The target was a DUF4440 domain-containing protein.

Target sequence: MKRITYLMMLAAFAFSCVPEDKFDKATIEQEVRLMLNAYDDSVRTKGLEGEFDFLDNSDEFYWVPPGYKYAINFDSVASILRQTAPQLSYITNEWDTLRVQALSKNYASFSGVVKSVVVTSSNDTIRTKLSETGLAVKRKTGWKLLSGQTNVVR

Starting binder sequence: QKDVELDEDELEEFAELYVEAVEDEGLPFNIDSLKKVLSSYPDFSPSQVYFVWQFAQSRRARRQ

In silico complex, binder last:
């Protein structure tokens, strides 16, 4: 007399029927680091208007610049950059520290400290550190800054 | 010959004073005119002038 024992396989409820997005974190983080360096190079060579190629010109964009207590949209950021740009003769920004974290194939966060040197058209030299934290987004034209905040660290 | 140590609230007050002067006197809105307005007060460092300029941009944007 043989008993047939079946292992009842419970049909697992497929709670993850939706494919998880796959991405290579190291590759995304490297792309964003390259974009942030290209941003700094653009500003050094073109002045503040060199930022425009690296800001996401969309309704989703917002930033809190130095001296602001609230976020402003792309058009407002562009306005303050155009207003200040002709008054500066030299600007460099260099990351002293920089953390980049890939969130998906199209989004990353970044945070760090920037050493900033600004010379005005009247030859005043301003040396500051900036704390900058934000989100980057990948668009058809490359990685852009989507949102964030810049503060003066003294 | 001593630099005045100003906190953020004081720099913001000077930014408001400057924006009012621009509007009342028709000054050009730029860093050089800001320096002229601030020259009537204790010495400001170049960094403080630049910070006041940034606060002034914020104040003027709100008024528009």
């Amino acid at each position: 007399m043989k008993r047939i024992t079946y292992l009842m396989m419970l049909a697992a409820f497929a709670f993850s029927c939706v494919p998880e997005d796959k991405f290579d974190k190291a590759t995304i983080e490297q792309e964003v680091r390259l974009m942030l360096n290209a941003y700094d190079d653009s500003v050094r060579t073109k002045g503040l208007e060199g930022e425009f190629d690296f800001l996401d010109n969309s309704d989703e964009f917002y930033w809190v610049p130095p001296g602001y207590k609230y976020a402003i949209n792309f058009d407002s950021v562009a306005s303050i950059l155009r207003q200040t740009a002709p008054q500066l003769s030299y600007i460099t920004n260099e990351w002293d520290t920089l953390r980049v974290q890939a969130l998906s194939k199209n989004y990353a966060s970044f945070s760090g400290v920037v050493k900033s040197v600004v010379v005005t058209s009247s030859n005043d030299t301003i040396r500051t550190k900036l704390s900058e934290t934000g989100l980057a987004v990948k668009r058809k034209t490359g990685w852009k800054l989507l949102s964030g905040q810049t503060n003066v660290v003294r | 010959q001593k630099d005045v140590e100003l906190d953020e609230d004081e720099l913001e007050e000077f930014a408001e004073l400057y924006v009012e002067a621009v509007e009342d006197e028709g000054l050009p809105f730029n860093i050089d005119s800001l320096k002229k307005v601030l020259s009537s007060y204790p010495d400001f460092s170049p960094s403080q002038v630049y910070f006041v300029w940034q606060f002034a941009q914020s104040r003027r944007a709100r008024r528009q």

All structures and binding effects described here were computed rather than measured.

## Variant 1: positions 29, 50, 57 and 58

Together, the binder changes F29->H, Y50->W, Q57->Y and S58->A were predicted to weaken binding greatly, so the starting design remained the reference. Originally, F29 had rested against target Q83, Y50 against target I126, and S58 against target Y68, while Q57 hydrogen-bonded to target Q83, T84 and the I80 backbone. The variant could not be placed reliably. A bulky tyrosine may have disrupted the glutamine's network, but no single change could be blamed.

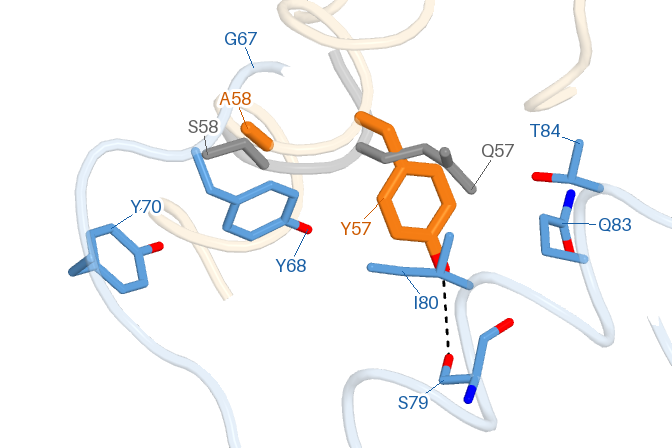
Q57->Y and S58->A, with old side chains in gray, new ones in orange, and target residues including Y68, Y70, I80, Q83 and T84 in blue. Throughout, dashed lines are the polar contacts of just the one model drawn; the text counts only contacts that most of the models share.

## Variant 2: position 55

F55->M, in helix 3, gave a better predicted binder and became the reference. Both side chains lay against target G67, but binder F51 now reached G67 too, and binder S58 gained a backbone hydrogen bond to target Y68. Flexible methionine perhaps let the helix settle against this loop more easily than a rigid ring did.

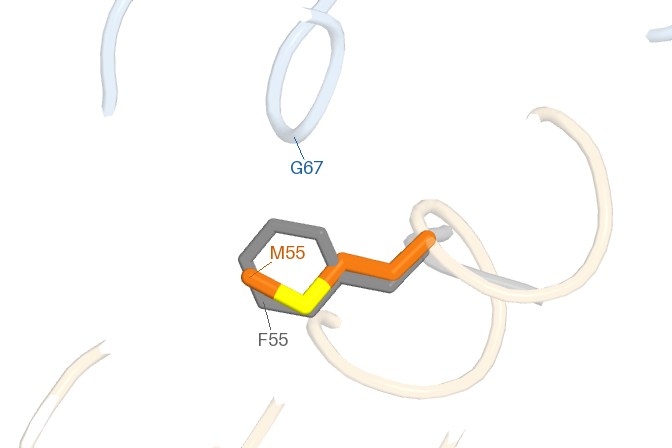
F55->M beside target G67.

## Variant 3: position 47

S47->T left predicted binding about the same and was not kept. This helix 3 serine had only grazed target I126, R127 and T128. Threonine, one methyl group larger, packed against I126, apparently to little benefit.

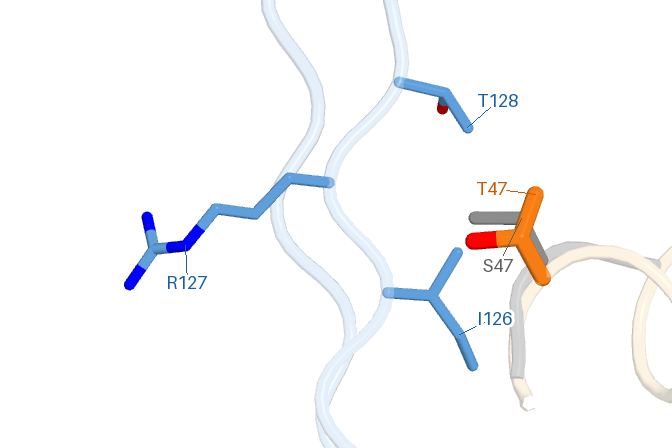
S47->T with target I126, R127 and T128.

## Variant 4: position 2

K2->D made neither a better nor a poorer predicted binder, and the reference stood. The charge reversal fell in a loop near the binder's N-terminus, where neither residue had lasting contact with the target.

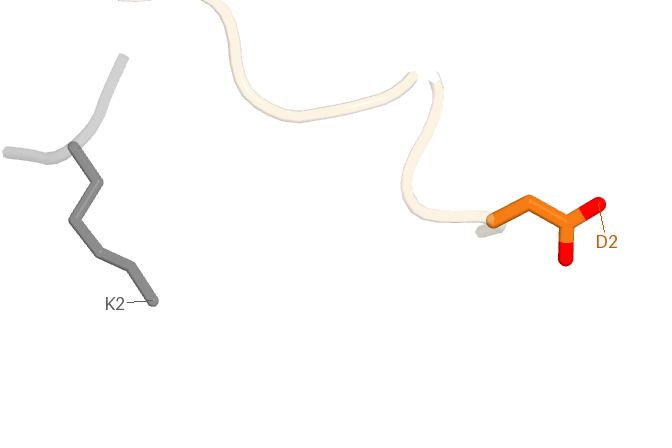
K2->D, with the old binder laid onto the new pose and no target residue close enough to draw.

## Variant 5: position 62

R62->W had little effect on predicted binding and was set aside. Near the end of helix 3, arginine and tryptophan both leaned on target Y70. Each offers a flat surface to an aromatic ring, which may explain the tolerance.

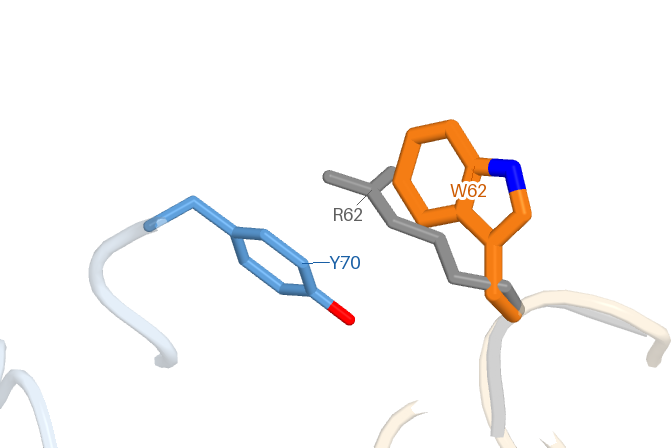
R62->W beside target Y70.

## Variant 6: positions 35, 51, 57 and 62

Combining K35->E, F51->R, Q57->L and R62->M produced a far poorer predicted binder, which was discarded. With no dependable pose, only the old contacts offered clues. Glutamate could repel target D124, the salt-bridge partner of K35. Arginine put charge where F51 had covered target G67 and V152, and leucine could not supply the side-chain hydrogen bonds of Q57. Methionine replaced the arginine lying against target Y70. These effects could not be separated.

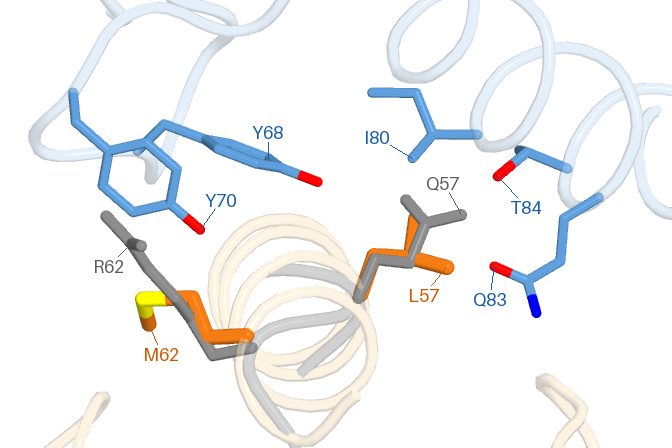
Q57->L and R62->M laid onto the reference pose, with target Y68, Y70, I80, Q83 and T84.

## Variant 7: positions 2, 24, 50 and 58

K2->D, D24->E, Y50->F and S58->G were jointly predicted to strengthen binding, and all four entered the reference. Positions 2 and 24 had no stable target contact before or after. F50 retained tyrosine's packing against target T84 and I126, suggesting that the hydroxyl was dispensable. G58 kept a backbone hydrogen bond to target Y68 but lost serine's packing there and its hydrogen bonds to target Y70. The contacts did not explain the gain, and no change could take sole credit.

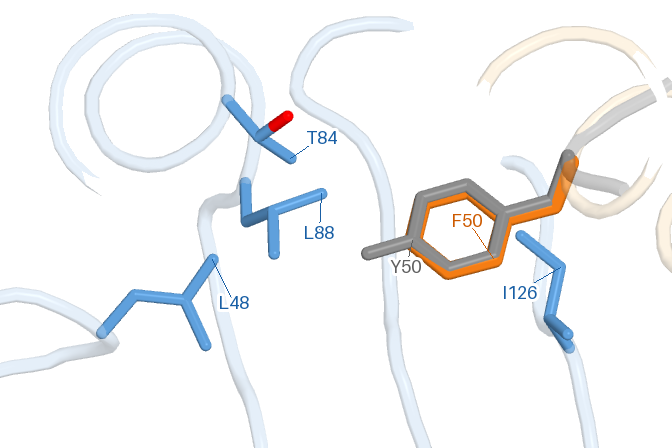
Y50->F among target L48, T84, L88 and I126.

## Variant 8: positions 9, 30, 31 and 47

Predicted binding weakened sharply with D9->Q, N30->L, I31->Q and S47->G, and none was retained. I31, in helix 2, had packed against target Q87 and made a backbone hydrogen bond to it. D9, N30 and S47 had only brushed the target. The variant's placement was uncertain, so lost isoleucine packing and destabilized helices were only possible explanations.

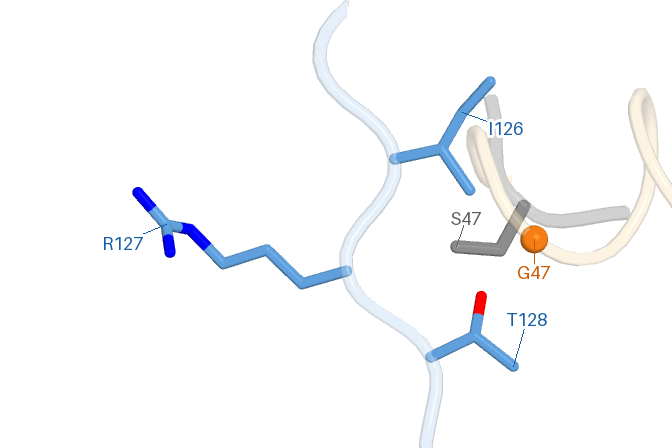
S47->G laid onto the reference pose, near target I126, R127 and T128.

## Variant 9: position 35

K35->A was predicted to weaken binding, so lysine stayed. From helix 2, it had formed a salt bridge with target D124 and a hydrogen bond to target S122. Short, uncharged alanine made neither, which probably accounted for the loss.

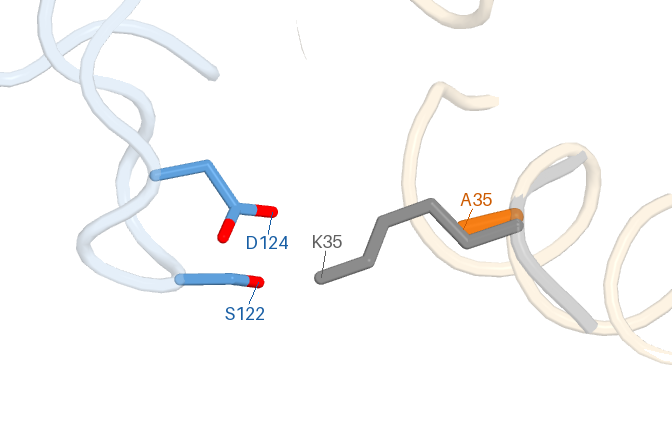
K35->A with target S122 and D124.

## Variant 10: position 8

E8->K, in helix 1, yielded a poorer predicted binder and was dropped. A glancing contact with target G67 gave way to an equally faint one with target N151. Meanwhile, binder Q54 traded its packing against target P66 for a backbone hydrogen bond to target Y68. The cost may therefore have come indirectly, from a shift along this target loop.

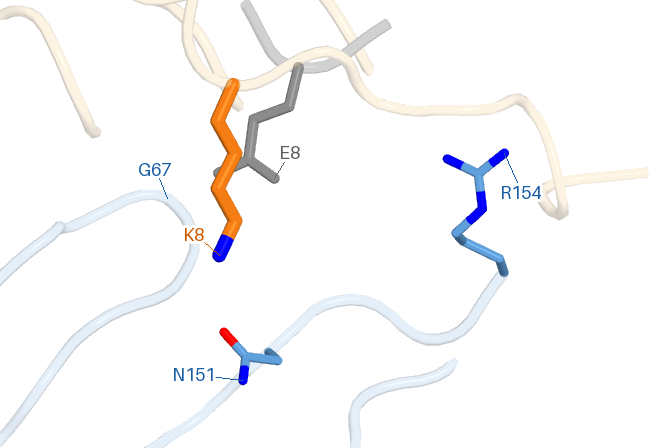
E8->K with target G67, N151 and R154.

## Variant 11: position 50

F50->L was predicted to weaken binding greatly, and phenylalanine was retained. Leucine still touched target I126 but no longer packed against target T84. Binder P46 gained contact with I126, and binder Q54 again exchanged packing at target P66 for a backbone hydrogen bond to target Y68. Since tyrosine and phenylalanine had both spanned T84 and I126, this site seemed to need the reach of an aromatic ring.

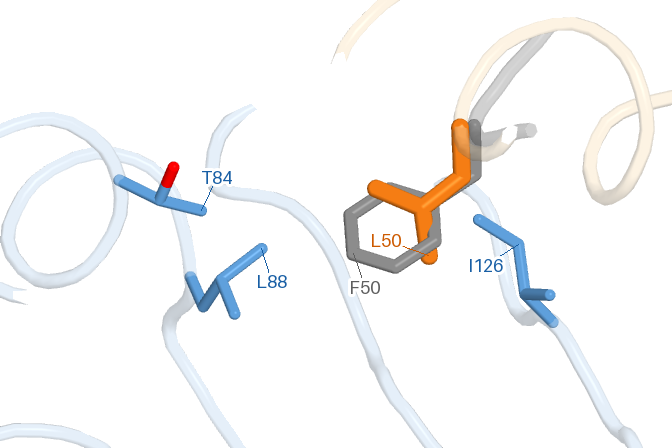
F50->L with target T84, L88 and I126.

## Variant 12: position 61

With A61->L, the design was a better predicted binder and became the reference. Alanine, late in helix 3, had made no persistent target contact, whereas leucine reached S76 and I80 on a target helix. The longer nonpolar side chain probably buried surface that had been left uncovered.

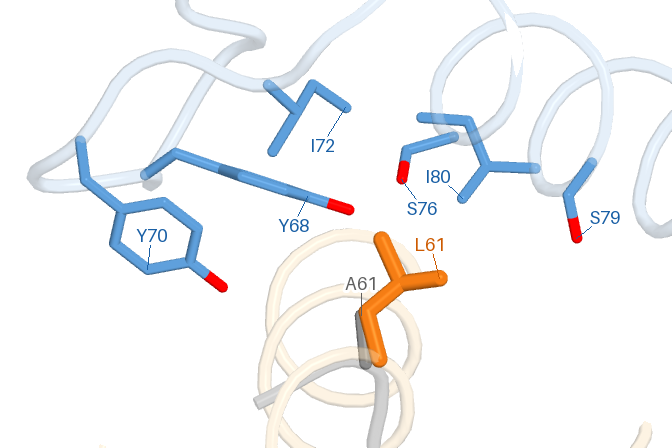
A61->L among target Y68, Y70, I72, S76, S79 and I80.

## Variant 13: position 17

Predicted binding was essentially unchanged by L17->I, which was not adopted. Neither of these similar hydrophobic residues engaged the target steadily from helix 1.

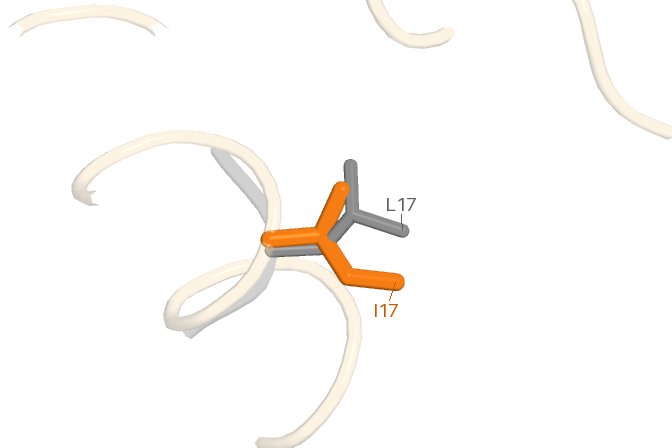
L17->I, with no target residue near enough to show.

## Variant 14: position 51

F51->Y gave a comparable predicted binder, leaving the reference in place. From helix 3, either ring covered target P66, G67 and V152, and the added hydroxyl brought no evident advantage on this largely nonpolar patch.

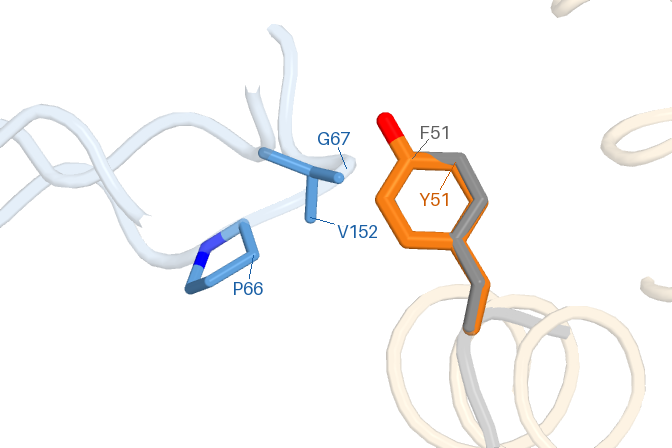
F51->Y against target P66, G67 and V152.

## Variant 15: position 30

N30->P made a far poorer predicted binder and was rejected. Asparagine had only skimmed target Q87, so direct contact hardly explained why the variant lacked a reliable pose. Proline restricts the backbone and has no amide hydrogen to donate. It may have distorted the loop into helix 2, where binder F29 and I31 met the target.

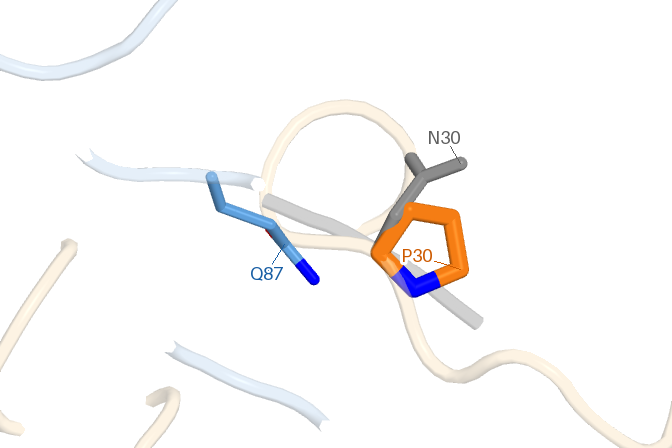
N30->P near target Q87.

## Variant 16: position 51

F51->L was predicted neither to strengthen nor to weaken binding appreciably, and was not kept. Leucine held on to target P66 and V152 but lost G67. Elsewhere, binder D9 gained a salt bridge to target K69, while binder K35 lost its hydrogen bond to target S122. Unlike position 50, this position seemed to accept an aliphatic side chain in place of a ring.

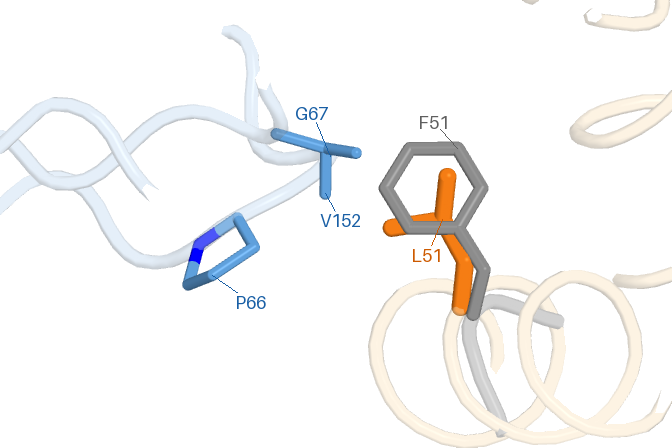
F51->L against target P66, G67 and V152.

## Variant 17: positions 12, 29, 30 and 59

The set E12->K, F29->Y, N30->H and R59->D was predicted to weaken binding severely and was discarded. E12 had formed a salt bridge with target K69, which a lysine would be expected to repel. F29 had rested on target Q83, while N30 and R59 had lightly touched target Q87 and Y70, respectively. No trustworthy pose emerged, and the charge reversals could not be separated from the loop changes.

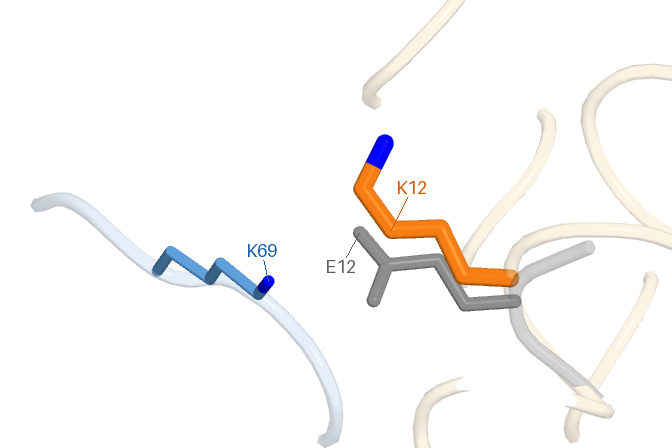
E12->K beside target K69.

## Variant 18: position 62

R62->Y made no clear difference to predicted binding, and arginine stayed. Tyrosine lay against target Y70 as arginine and tryptophan had, again suggesting that several broad side chains could serve.

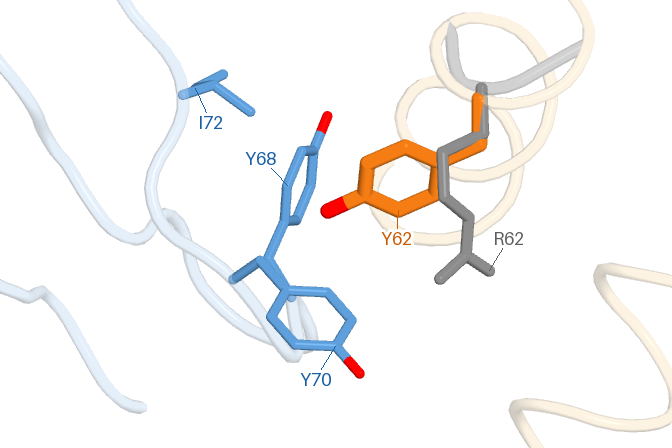
R62->Y with target Y68, Y70 and I72.

## The final design

The best design was variant 12, a far better predicted binder than the starting design. It carried K2->D, D24->E, Y50->F, F55->M, S58->G and A61->L.

Final binder sequence: QDDVELDEDELEEFAELYVEAVEEEGLPFNIDSLKKVLSSYPDFSPSQVFFVWQMAQGRRLRRQ

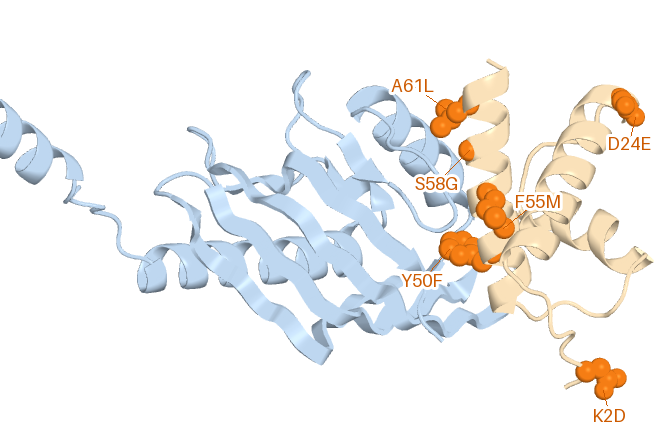
The final complex, with the target in pale blue, the binder in pale orange and side chains that differ from the start as orange spheres.

## What the predictions favored

Binder helix 3 carried most of the modelled interface. The predictions favored phenylalanine at position 50 to span target T84 and I126, methionine at 55 against target G67, and leucine at 61 to reach target S76 and I80. Glycine at 58 was favored only as part of a group. Position 51 accepted phenylalanine, tyrosine or leucine, and position 62 accepted arginine, tryptophan or tyrosine.

Polar contacts complemented this packing. The predictions favored lysine at binder position 35, opposite target D124. Binder E12 paired with target K69, and binder W53 and Q57 hydrogen-bonded to the target helix around T84, although none of these three was changed alone.

The predictions argued against leucine at binder position 50, alanine at 35, lysine at 8 and proline at 30. Less directly, the combined changes cautioned against reversing the binder's salt-bridge charges, replacing Q57, or remodelling residues 29 to 31.